# Mutating a minibinder against Required for excision 1-B domain containing protein

The binder covered a largely helical surface of the metatherian protein Required for excision 1-B domain containing. Aromatic and aliphatic side chains lay along this surface, interspersed with glutamines, histidines and charged residues. All structures and effects on binding described here came from computation, and none was measured.

Target sequence: MGPAMPGASAEVEVPASPGGGAGGPEPEEPAQAGSPVLVRDLLLQLQDLQAERSEAFGLLDQGHQAYLRSGPHYDFPRYRQLVHEVTEAFASISREVLAIQERLRDTHRRPDLAQHLARLQDQEQQRLELTVALQLARQKAQEEPGAAAPREEVQELRQRIIKTMEVISEIVQDLKYDSEEAE

Starting minibinder, 68 residues: MDGEEVTPSDLLALALDYPLYVWNGGDEEEAEEMWRLIAAIAEAKESGNPPSQSRRLRELKRLMRRRR

Folding the sequences together gives this model.
């Protein structure tokens, strides 16, 4: 099921606009349409997407460690297949996050929450950029084991990634707090 | 290739440009072409084919300019 949500059948308060009893073609299976998507439901979807994103970053890290262990005859084909798969996952996750952002801004008229999602995507982009830099620095450190500069770069990048992940956690907390307050 | 061999670190950098390209809104068909070129560069390196390596690298650099 692509981006369209399945028409889950649940009970639901359909707006009182339907043509009472005389079926219009407004196909909305109005009474049988799924529940309206609430802000809380969108934020629960976001939490699931963030868990999937964290898993993808974990797989990328584990795959890179396995790649480094395969040196000096690096198993590049296996590593690049993993990179392809996690990249497709990142892209799919980002499309869904952007869809949530648009619905918060346009349908629910919550530009404040949509702004938090924009902040989140900026931090996740930085997380990816730092992860790429870290993996490159780790390979340099392995290929130049006596050189201090690659090891120092690895340490610095790890700290920046930790800070970025802390900011991401704070943004998610802000979203949760702001949405619960405005129920 | 223009007298320079692609190192393992160069290959890693090329492979990691792919997720950045896709994240920044790269076109899906172009991203798949980028991915194929990265594999072709790795194969040319494995087989010791510097002219093929150089040609594929130049093609990839042209494709990646769209990220700017």
């Amino acid at each position: 099921m692509g981006p369209a949500m399945p028409g889950a059948s649940a009970e639901v308060e359909v707006p009182a606009s339907p043509g009472g009893g005389a079926g219009g073609p407004e196909p909305e299976e109005p009474a049988q349409a799924g529940s309206p998507v609430l802000v809380r439901d969108l934020l629960l979807q976001l939490q699931d997407l963030q868990a999937e994103r964290s898993e993808a970053f974990g797989l990328l890290d584990q795959g890179h460690q396995a790649y480094l262990r395969s040196g000096p005859h690096y198993d590049f084909p296996r590593y690049r297949q993993l990179v392809h798969e996690v990249t497709e996952a990142f892209a799919s996750i980002s499309r869904e996050v952007l869809a949530i952002q648009e619905r918060l801004r346009d349908t629910h008229r919550r530009p404040d929450l949509a702004q938090h999602l924009a902040r989140l995507q900026d931090q996740e982009q930085q997380r990816l950029e730092l992860t790429v830099a870290l993996q490159l620095a780790r390979q340099k450190a392995q290929e130049e084991p006596g050189a201090a500069a690659p090891r120092e770069e690895v340490q610095e990048l790890r700290q920046r990634i930790i800070k970025t992940m802390e900011v991401i956690s704070e943004i998610v907390q802000d979203l949760k707090y702001d949405s619960e307050e405005a129920e | 290739m223009d007298g320079e061999e692609v190192t393992p670190s160069d290959l890693l950098a090329l492979a990691l440009d792919y997720p950045l390209y896709v994240w920044n809104g790269g076109d899906e068909e172009e991203a798949e072409e980028m991915w194929r070129l990265i594999a072709a560069i790795a194969e040319a390196k494995e087989s010791g084919n510097p002219p093929s390596q150089s040609r594929r690298l130049r093609e990839l650099k042209r494709l990646m300019r769209r990220r700017r």

The binder's first helix made most of the contacts, running from target Tyr74 and Phe76 at one end to Phe90 and Leu128 at the other. Its second helix lay against target Phe76, Arg80, Val83 and His84. Each mutant was made from the incumbent, the best design so far, and compared with it.

## Proline 19 to alanine, tyrosine 21 to phenylalanine

In the first helix, binder Pro19 rested on target Val83 and Thr87, while Tyr21 had no steady contact. Predicted affinity was essentially unchanged, and the starting design remained the incumbent. Ala19 only grazed target Val83, Thr87 and Leu128, and binder Tyr18 lost its hydrogen bond to target His84. Alanine suits a helix better than proline, but looser packing may have cancelled that benefit.

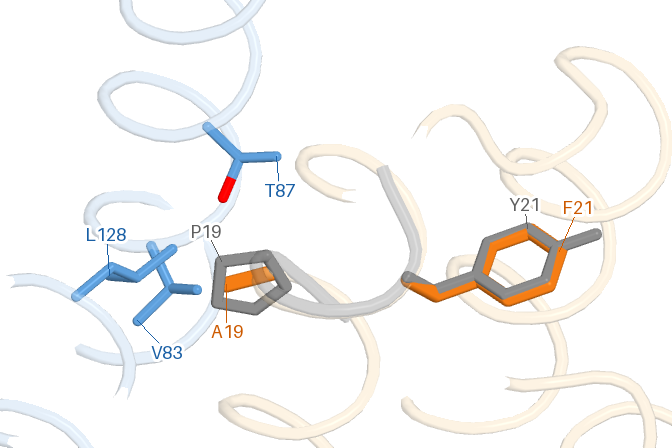
Proline 19 to alanine and tyrosine 21 to phenylalanine, with old side chains in gray, new ones in orange, and target Val83, Thr87 and Leu128 in blue. The close-ups each come from a single predicted structure, whose polar contacts are dashed; the text follows the consensus of the predictions, so the two can differ.

## Leucine 11 to tryptophan, leucine 16 to valine

Binder Leu11 touched target Phe76, and Leu16, further along the first helix, met target Val132 and Leu136. The mutant was a far poorer predicted binder and was dropped. It could not be placed reliably on the target, so contacts offered no explanation. Tryptophan's bulk or valine's shorter, branched shape could have been responsible.

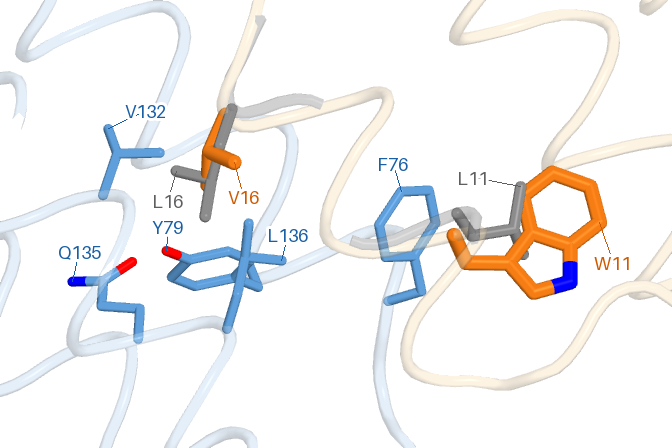
Leucine 11 to tryptophan and leucine 16 to valine, with target Phe76, Tyr79, Val132, Gln135 and Leu136.

## Leucine 11 to proline, alanine 15 to leucine

Binder Leu11 and Ala15, a helical turn apart, both leaned on target Phe76. Predicted affinity fell, and the incumbent stayed. Pro11 still touched Phe76, and Leu15 extended to target Tyr79, Arg80 and Val83. However, binder Pro8 left target Tyr74, and binder Ser9 lost its hydrogen bond to target Glu143. Proline lacks a backbone amide hydrogen and may have distorted the start of the helix, outweighing the added packing.

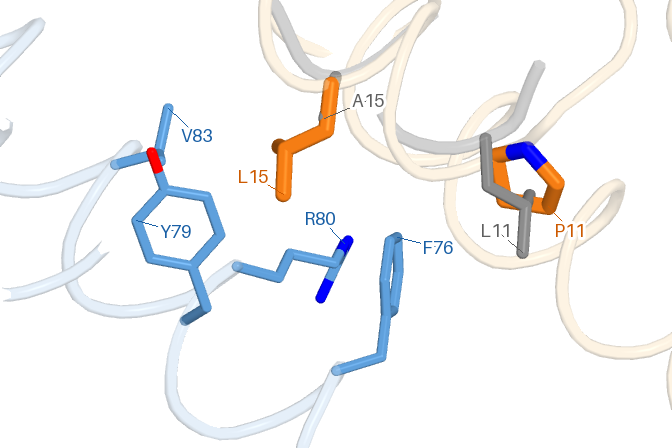
Leucine 11 to proline and alanine 15 to leucine, with target Phe76, Tyr79, Arg80 and Val83.

## Proline 19 to leucine, arginine 56 to alanine

Binder Pro19 sat against target Val83 and Thr87, whereas Arg56, in the third helix, made no lasting contact. This mutant was a better predicted binder and became the incumbent, carrying both mutations forward. Leu19 kept target Thr87 and reached Phe90 and Leu128, although some contacts elsewhere lapsed, including the hydrogen bond from binder Tyr18 to target His84. Leucine probably filled a hydrophobic space that proline and alanine left open. Ala56 stayed off the interface, but its contribution was not tested separately.

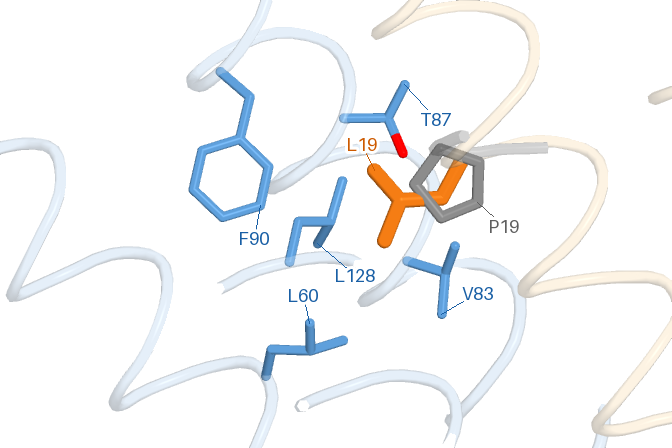
Proline 19 to leucine, among target Leu60, Val83, Thr87, Phe90 and Leu128.

## Alanine 15 to methionine, leucine 16 to phenylalanine

Binder Ala15 contacted target Phe76, and its neighbour Leu16 covered target Val132 and Leu136. Predicted affinity held level, so neither mutation was kept. Met15 added target Tyr79, Arg80 and Val83, and Phe16 added Gln135, while binder Leu20 slipped off target Val132. The broader contact brought no net gain, perhaps because one mutation offset the other.

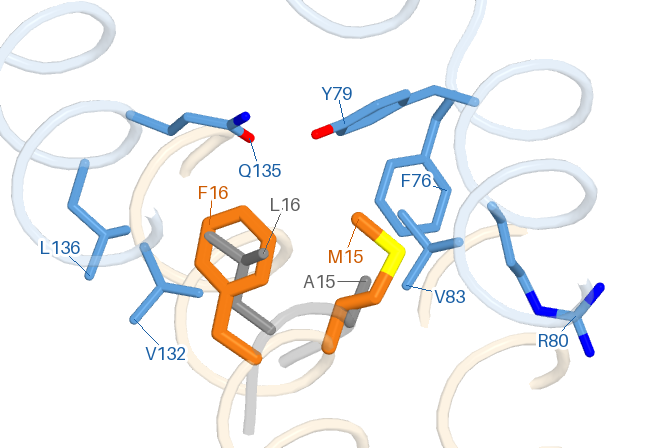
Alanine 15 to methionine and leucine 16 to phenylalanine, with target Phe76, Tyr79, Arg80, Val83, Val132, Gln135 and Leu136.

## Leucine 19 to phenylalanine, alanine 42 to methionine

Binder Leu19 nestled among target Thr87, Phe90 and Leu128, and Ala42, in the second helix, faced target Phe76. Predicted affinity fell sharply, and the incumbent stood. No dependable bound arrangement emerged. Both mutations added bulk at packed positions, so crowding at either was plausible.

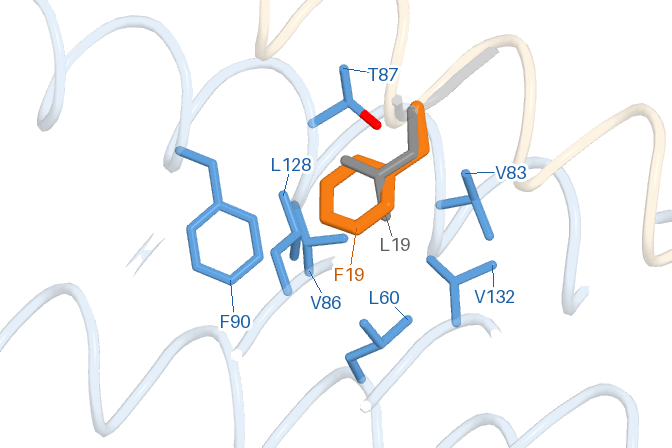
Leucine 19 to phenylalanine, among target Leu60, Val83, Thr87, Phe90 and Leu128.

## Leucine 19 to methionine, tryptophan 35 to tyrosine

Binder Leu19 touched target Thr87, Phe90 and Leu128. Trp35, in the binder's second helix, lay across target Arg80, Val83 and His84, with a backbone hydrogen bond to Arg80. The result was a comparable predicted binder, which was not adopted. Met19 exchanged target Thr87 for Leu60, while Tyr35 gave up target Val83 and hydrogen-bonded to Gln81. Both replacements apparently preserved enough of the original chemistry, though opposing effects could not be excluded.

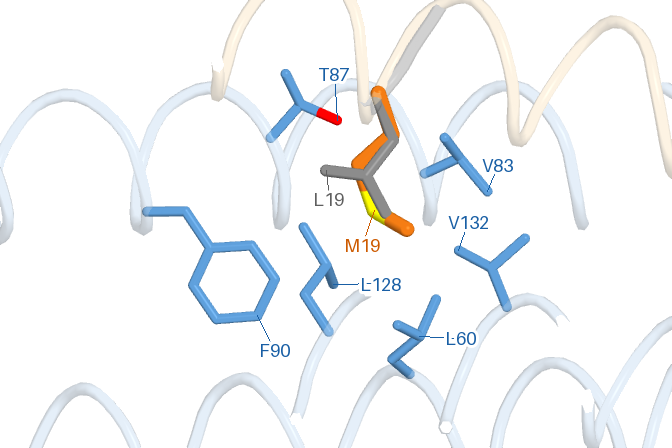
Leucine 19 to methionine, near target Leu60, Thr87, Phe90 and Leu128.

## Leucine 11 to arginine, asparagine 49 to serine

Binder Leu11 lay against target Phe76, and Asn49 sat in a binder loop without steady target contact. The pair gave a poorer predicted binder and was discarded. Arg11 still met Phe76, but binder Trp35 lost target Val83, and binder Ala39 lost its contact with target Arg80. With Ser49 also off the interface, the likelier cause was the replacement of a hydrophobic side chain with a charged one.

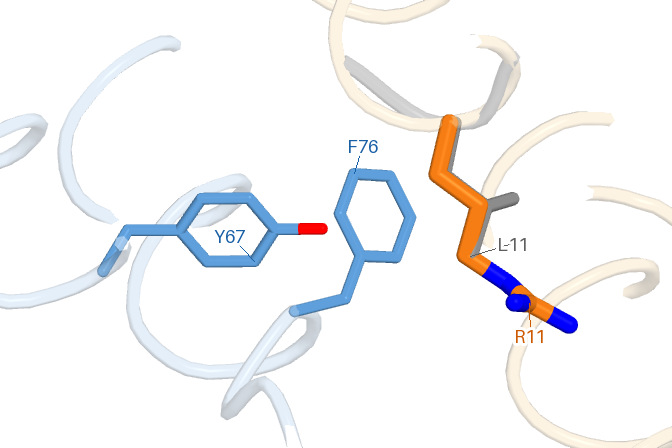
Leucine 11 to arginine, beside target Tyr67 and Phe76.

## Leucine 11 to alanine, leucine 20 to methionine

Binder Leu11 covered target Phe76, and Leu20 rested on target Leu128 and Val132. Predicted affinity fell, leaving the incumbent in place. Both new residues kept those partners, yet binder Trp35 and Ala39 lost contacts around target Arg80 and Val83. Similar losses had accompanied Arg11, suggesting that leucine at position 11 helped seat the second helix.

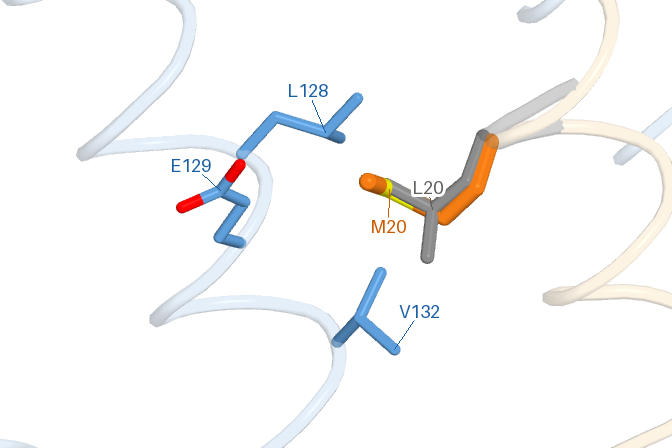
Leucine 20 to methionine, with target Leu128, Glu129 and Val132.

## Leucine 16 to lysine, asparagine 24 to glutamine

Binder Leu16 pressed against target Val132 and Leu136, and Asn24 hydrogen-bonded to target Gln125. A large fall in predicted affinity ruled the mutant out. Lys16 retained the packing partners and formed hydrogen bonds to target Tyr79 and Gln135, while Gln24 merely brushed target Gln125 and Glu129. The new bonds probably could not repay the cost of putting a charge in a hydrophobic patch, and losing the Asn24 bond may have added to the damage.

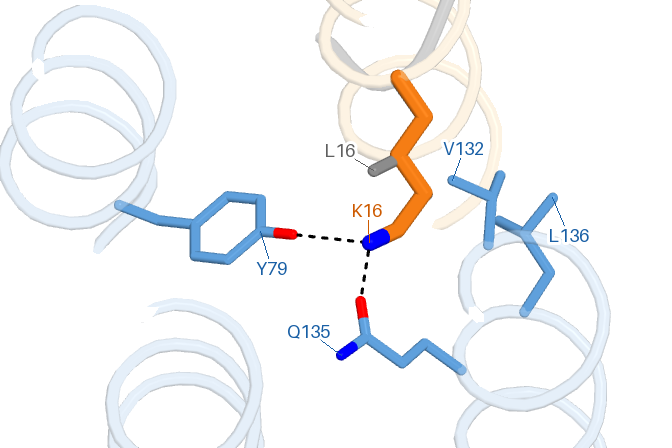
Leucine 16 to lysine, among target Tyr79, Val132, Gln135 and Leu136.

## Leucine 11 to valine, leucine 20 to proline

Binder Leu11 met target Phe76, and Leu20 met target Leu128 and Val132. This was a much poorer predicted binder, and the incumbent was retained. The modelled complex was too uncertain to read contacts from. Proline may have disrupted the first helix at position 20, and valine also favors helices less than leucine does.

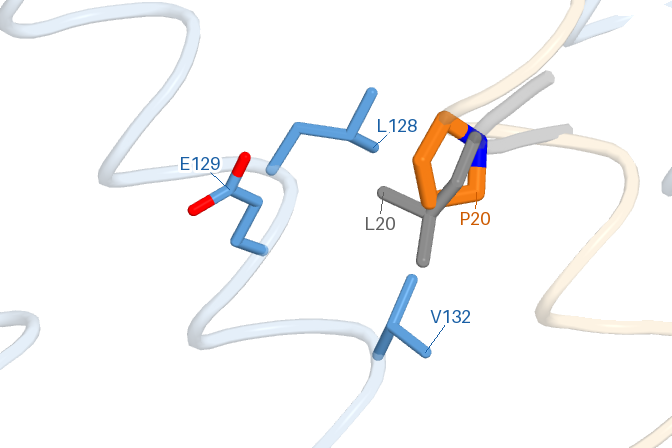
Leucine 20 to proline, beside target Leu128, Glu129 and Val132.

## Leucine 19 to isoleucine, isoleucine 38 to aspartate

Binder Leu19 contacted target Thr87, Phe90 and Leu128, while Ile38 reached target Phe76 from the second helix. Predicted affinity fell, and neither mutation went forward. Ile19 held the same partners, but Asp38 left Phe76 and only skimmed target Arg80, which binder Ala39 no longer touched. The loss of hydrophobic cover on Phe76, with no salt bridge in return, seemed the likelier cause.

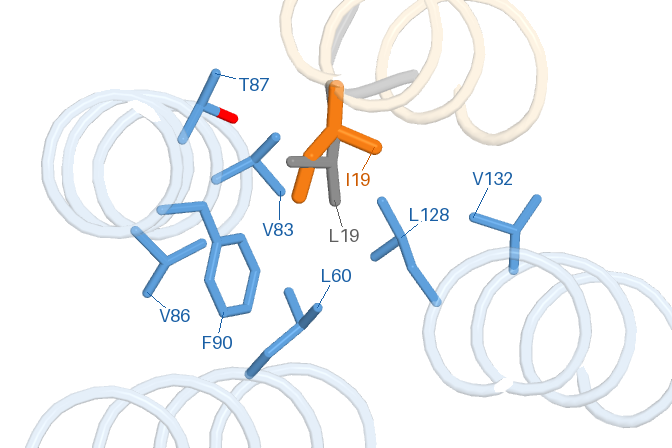
Leucine 19 to isoleucine, with target Val83, Thr87, Phe90 and Leu128.

## Leucine 19 to histidine, isoleucine 38 to alanine

Binder Leu19 occupied the space by target Thr87, Phe90 and Leu128, and Ile38 flanked target Phe76. Predicted affinity fell steeply, so the incumbent stayed. There was no trustworthy placement to inspect. A polar ring in hydrophobic surroundings, reduced packing against Phe76, or both could have accounted for the result.

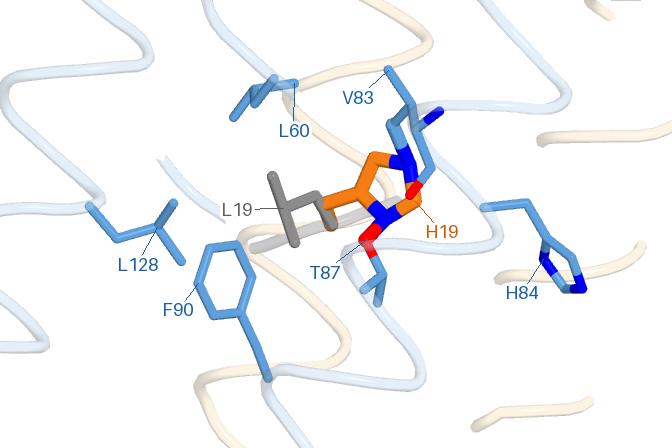
Leucine 19 to histidine, among target Leu60, Val83, His84, Thr87, Phe90 and Leu128.

## Serine 9 to glutamate, leucine 20 to valine

Binder Ser9, near the start of the first helix, hydrogen-bonded to target Glu143, and Leu20 lay on target Leu128 and Val132. Predicted affinity hardly moved, and the mutant was set aside. Glu9 lost the bond and settled against target Gln139, while Val20 scarcely reached leucine's former partners. New contacts from binder Leu16 to target Gln135 and from binder Trp23 to target Phe57 may have compensated.

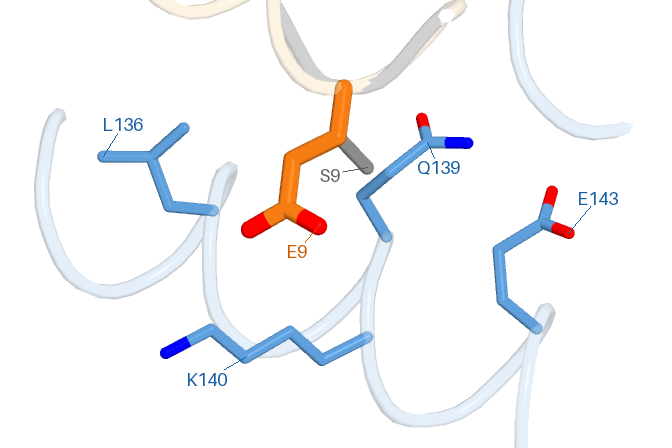
Serine 9 to glutamate, near target Leu136, Gln139, Lys140 and Glu143.

## Alanine 15 to leucine, tryptophan 35 to tyrosine

Binder Ala15 touched target Phe76, and Trp35 spanned target Arg80, Val83 and His84, with a backbone hydrogen bond to Arg80. Predicted affinity rose, and the mutant became the incumbent. Leu15 fitted against target Phe76, Tyr79, Arg80 and Val83. Tyr35 stayed on target Arg80 and His84 and hydrogen-bonded to Gln81 and to both the backbone and side chain of Arg80. Binder Glu32 also picked up a hydrogen bond to target His84.

Neither mutation had produced a gain with its earlier partner, and neither was tried alone. They may have complemented each other, with leucine covering Val83 as tyrosine released it and engaged the polar residues nearby.

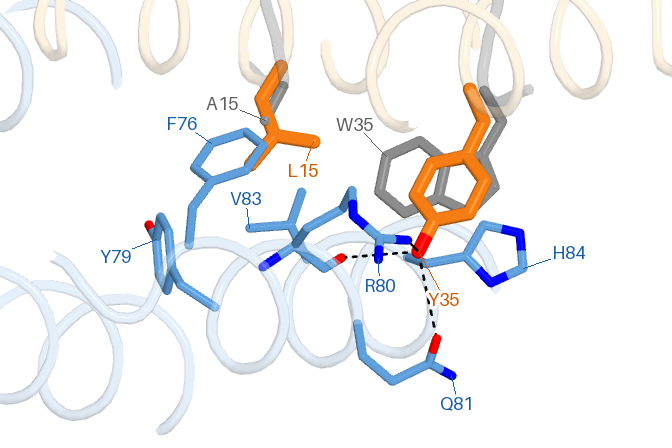
Alanine 15 to leucine and tryptophan 35 to tyrosine, with target Phe76, Tyr79, Arg80, Gln81, Val83 and His84.

## The resulting design

The best design overall was a better predicted binder than the start, with a confidently modelled interface. It carried alanine 15 to leucine, proline 19 to leucine, tryptophan 35 to tyrosine and arginine 56 to alanine.

Final sequence: MDGEEVTPSDLLALLLDYLLYVWNGGDEEEAEEMYRLIAAIAEAKESGNPPSQSRALRELKRLMRRRR

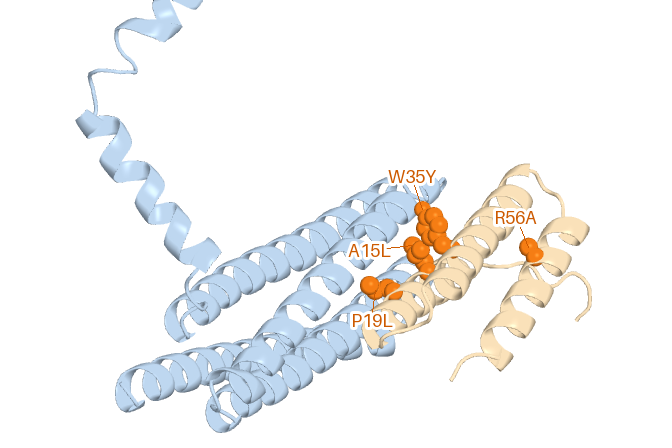
The whole final complex, with the target in pale blue, the binder in pale orange, and side chains that differ from the start as orange spheres.

## What the target wanted from a binder

The predictions favored a leucine-rich face on the binder's first helix. Leu11 covered target Phe76, Leu15 bridged target Phe76 and Val83, Leu16 met target Val132 and Leu136, and Leu19 reached target Phe90 and Leu128. Within paired mutations, methionine at 15 or 19, phenylalanine at 16 and valine at 20 were tolerated, as was loss of the Ser9 hydrogen bond. Binder Leu12 and Trp23 also packed broadly but were never mutated.

On the second helix, the predictions favored a hydrophobic Ile38 and a small Ala42 beside target Phe76. Alongside Leu15, they also favored a hydrogen-bonding tyrosine at 35, facing target Arg80 and Gln81.

Because mutations always came in pairs, the blame for each loss remained an inference. On that basis, the changes to avoid were replacing binder Leu11, putting a charge at 16 or 38, shortening 16 or 38, introducing proline at 11 or 20, and placing phenylalanine or histidine at 19.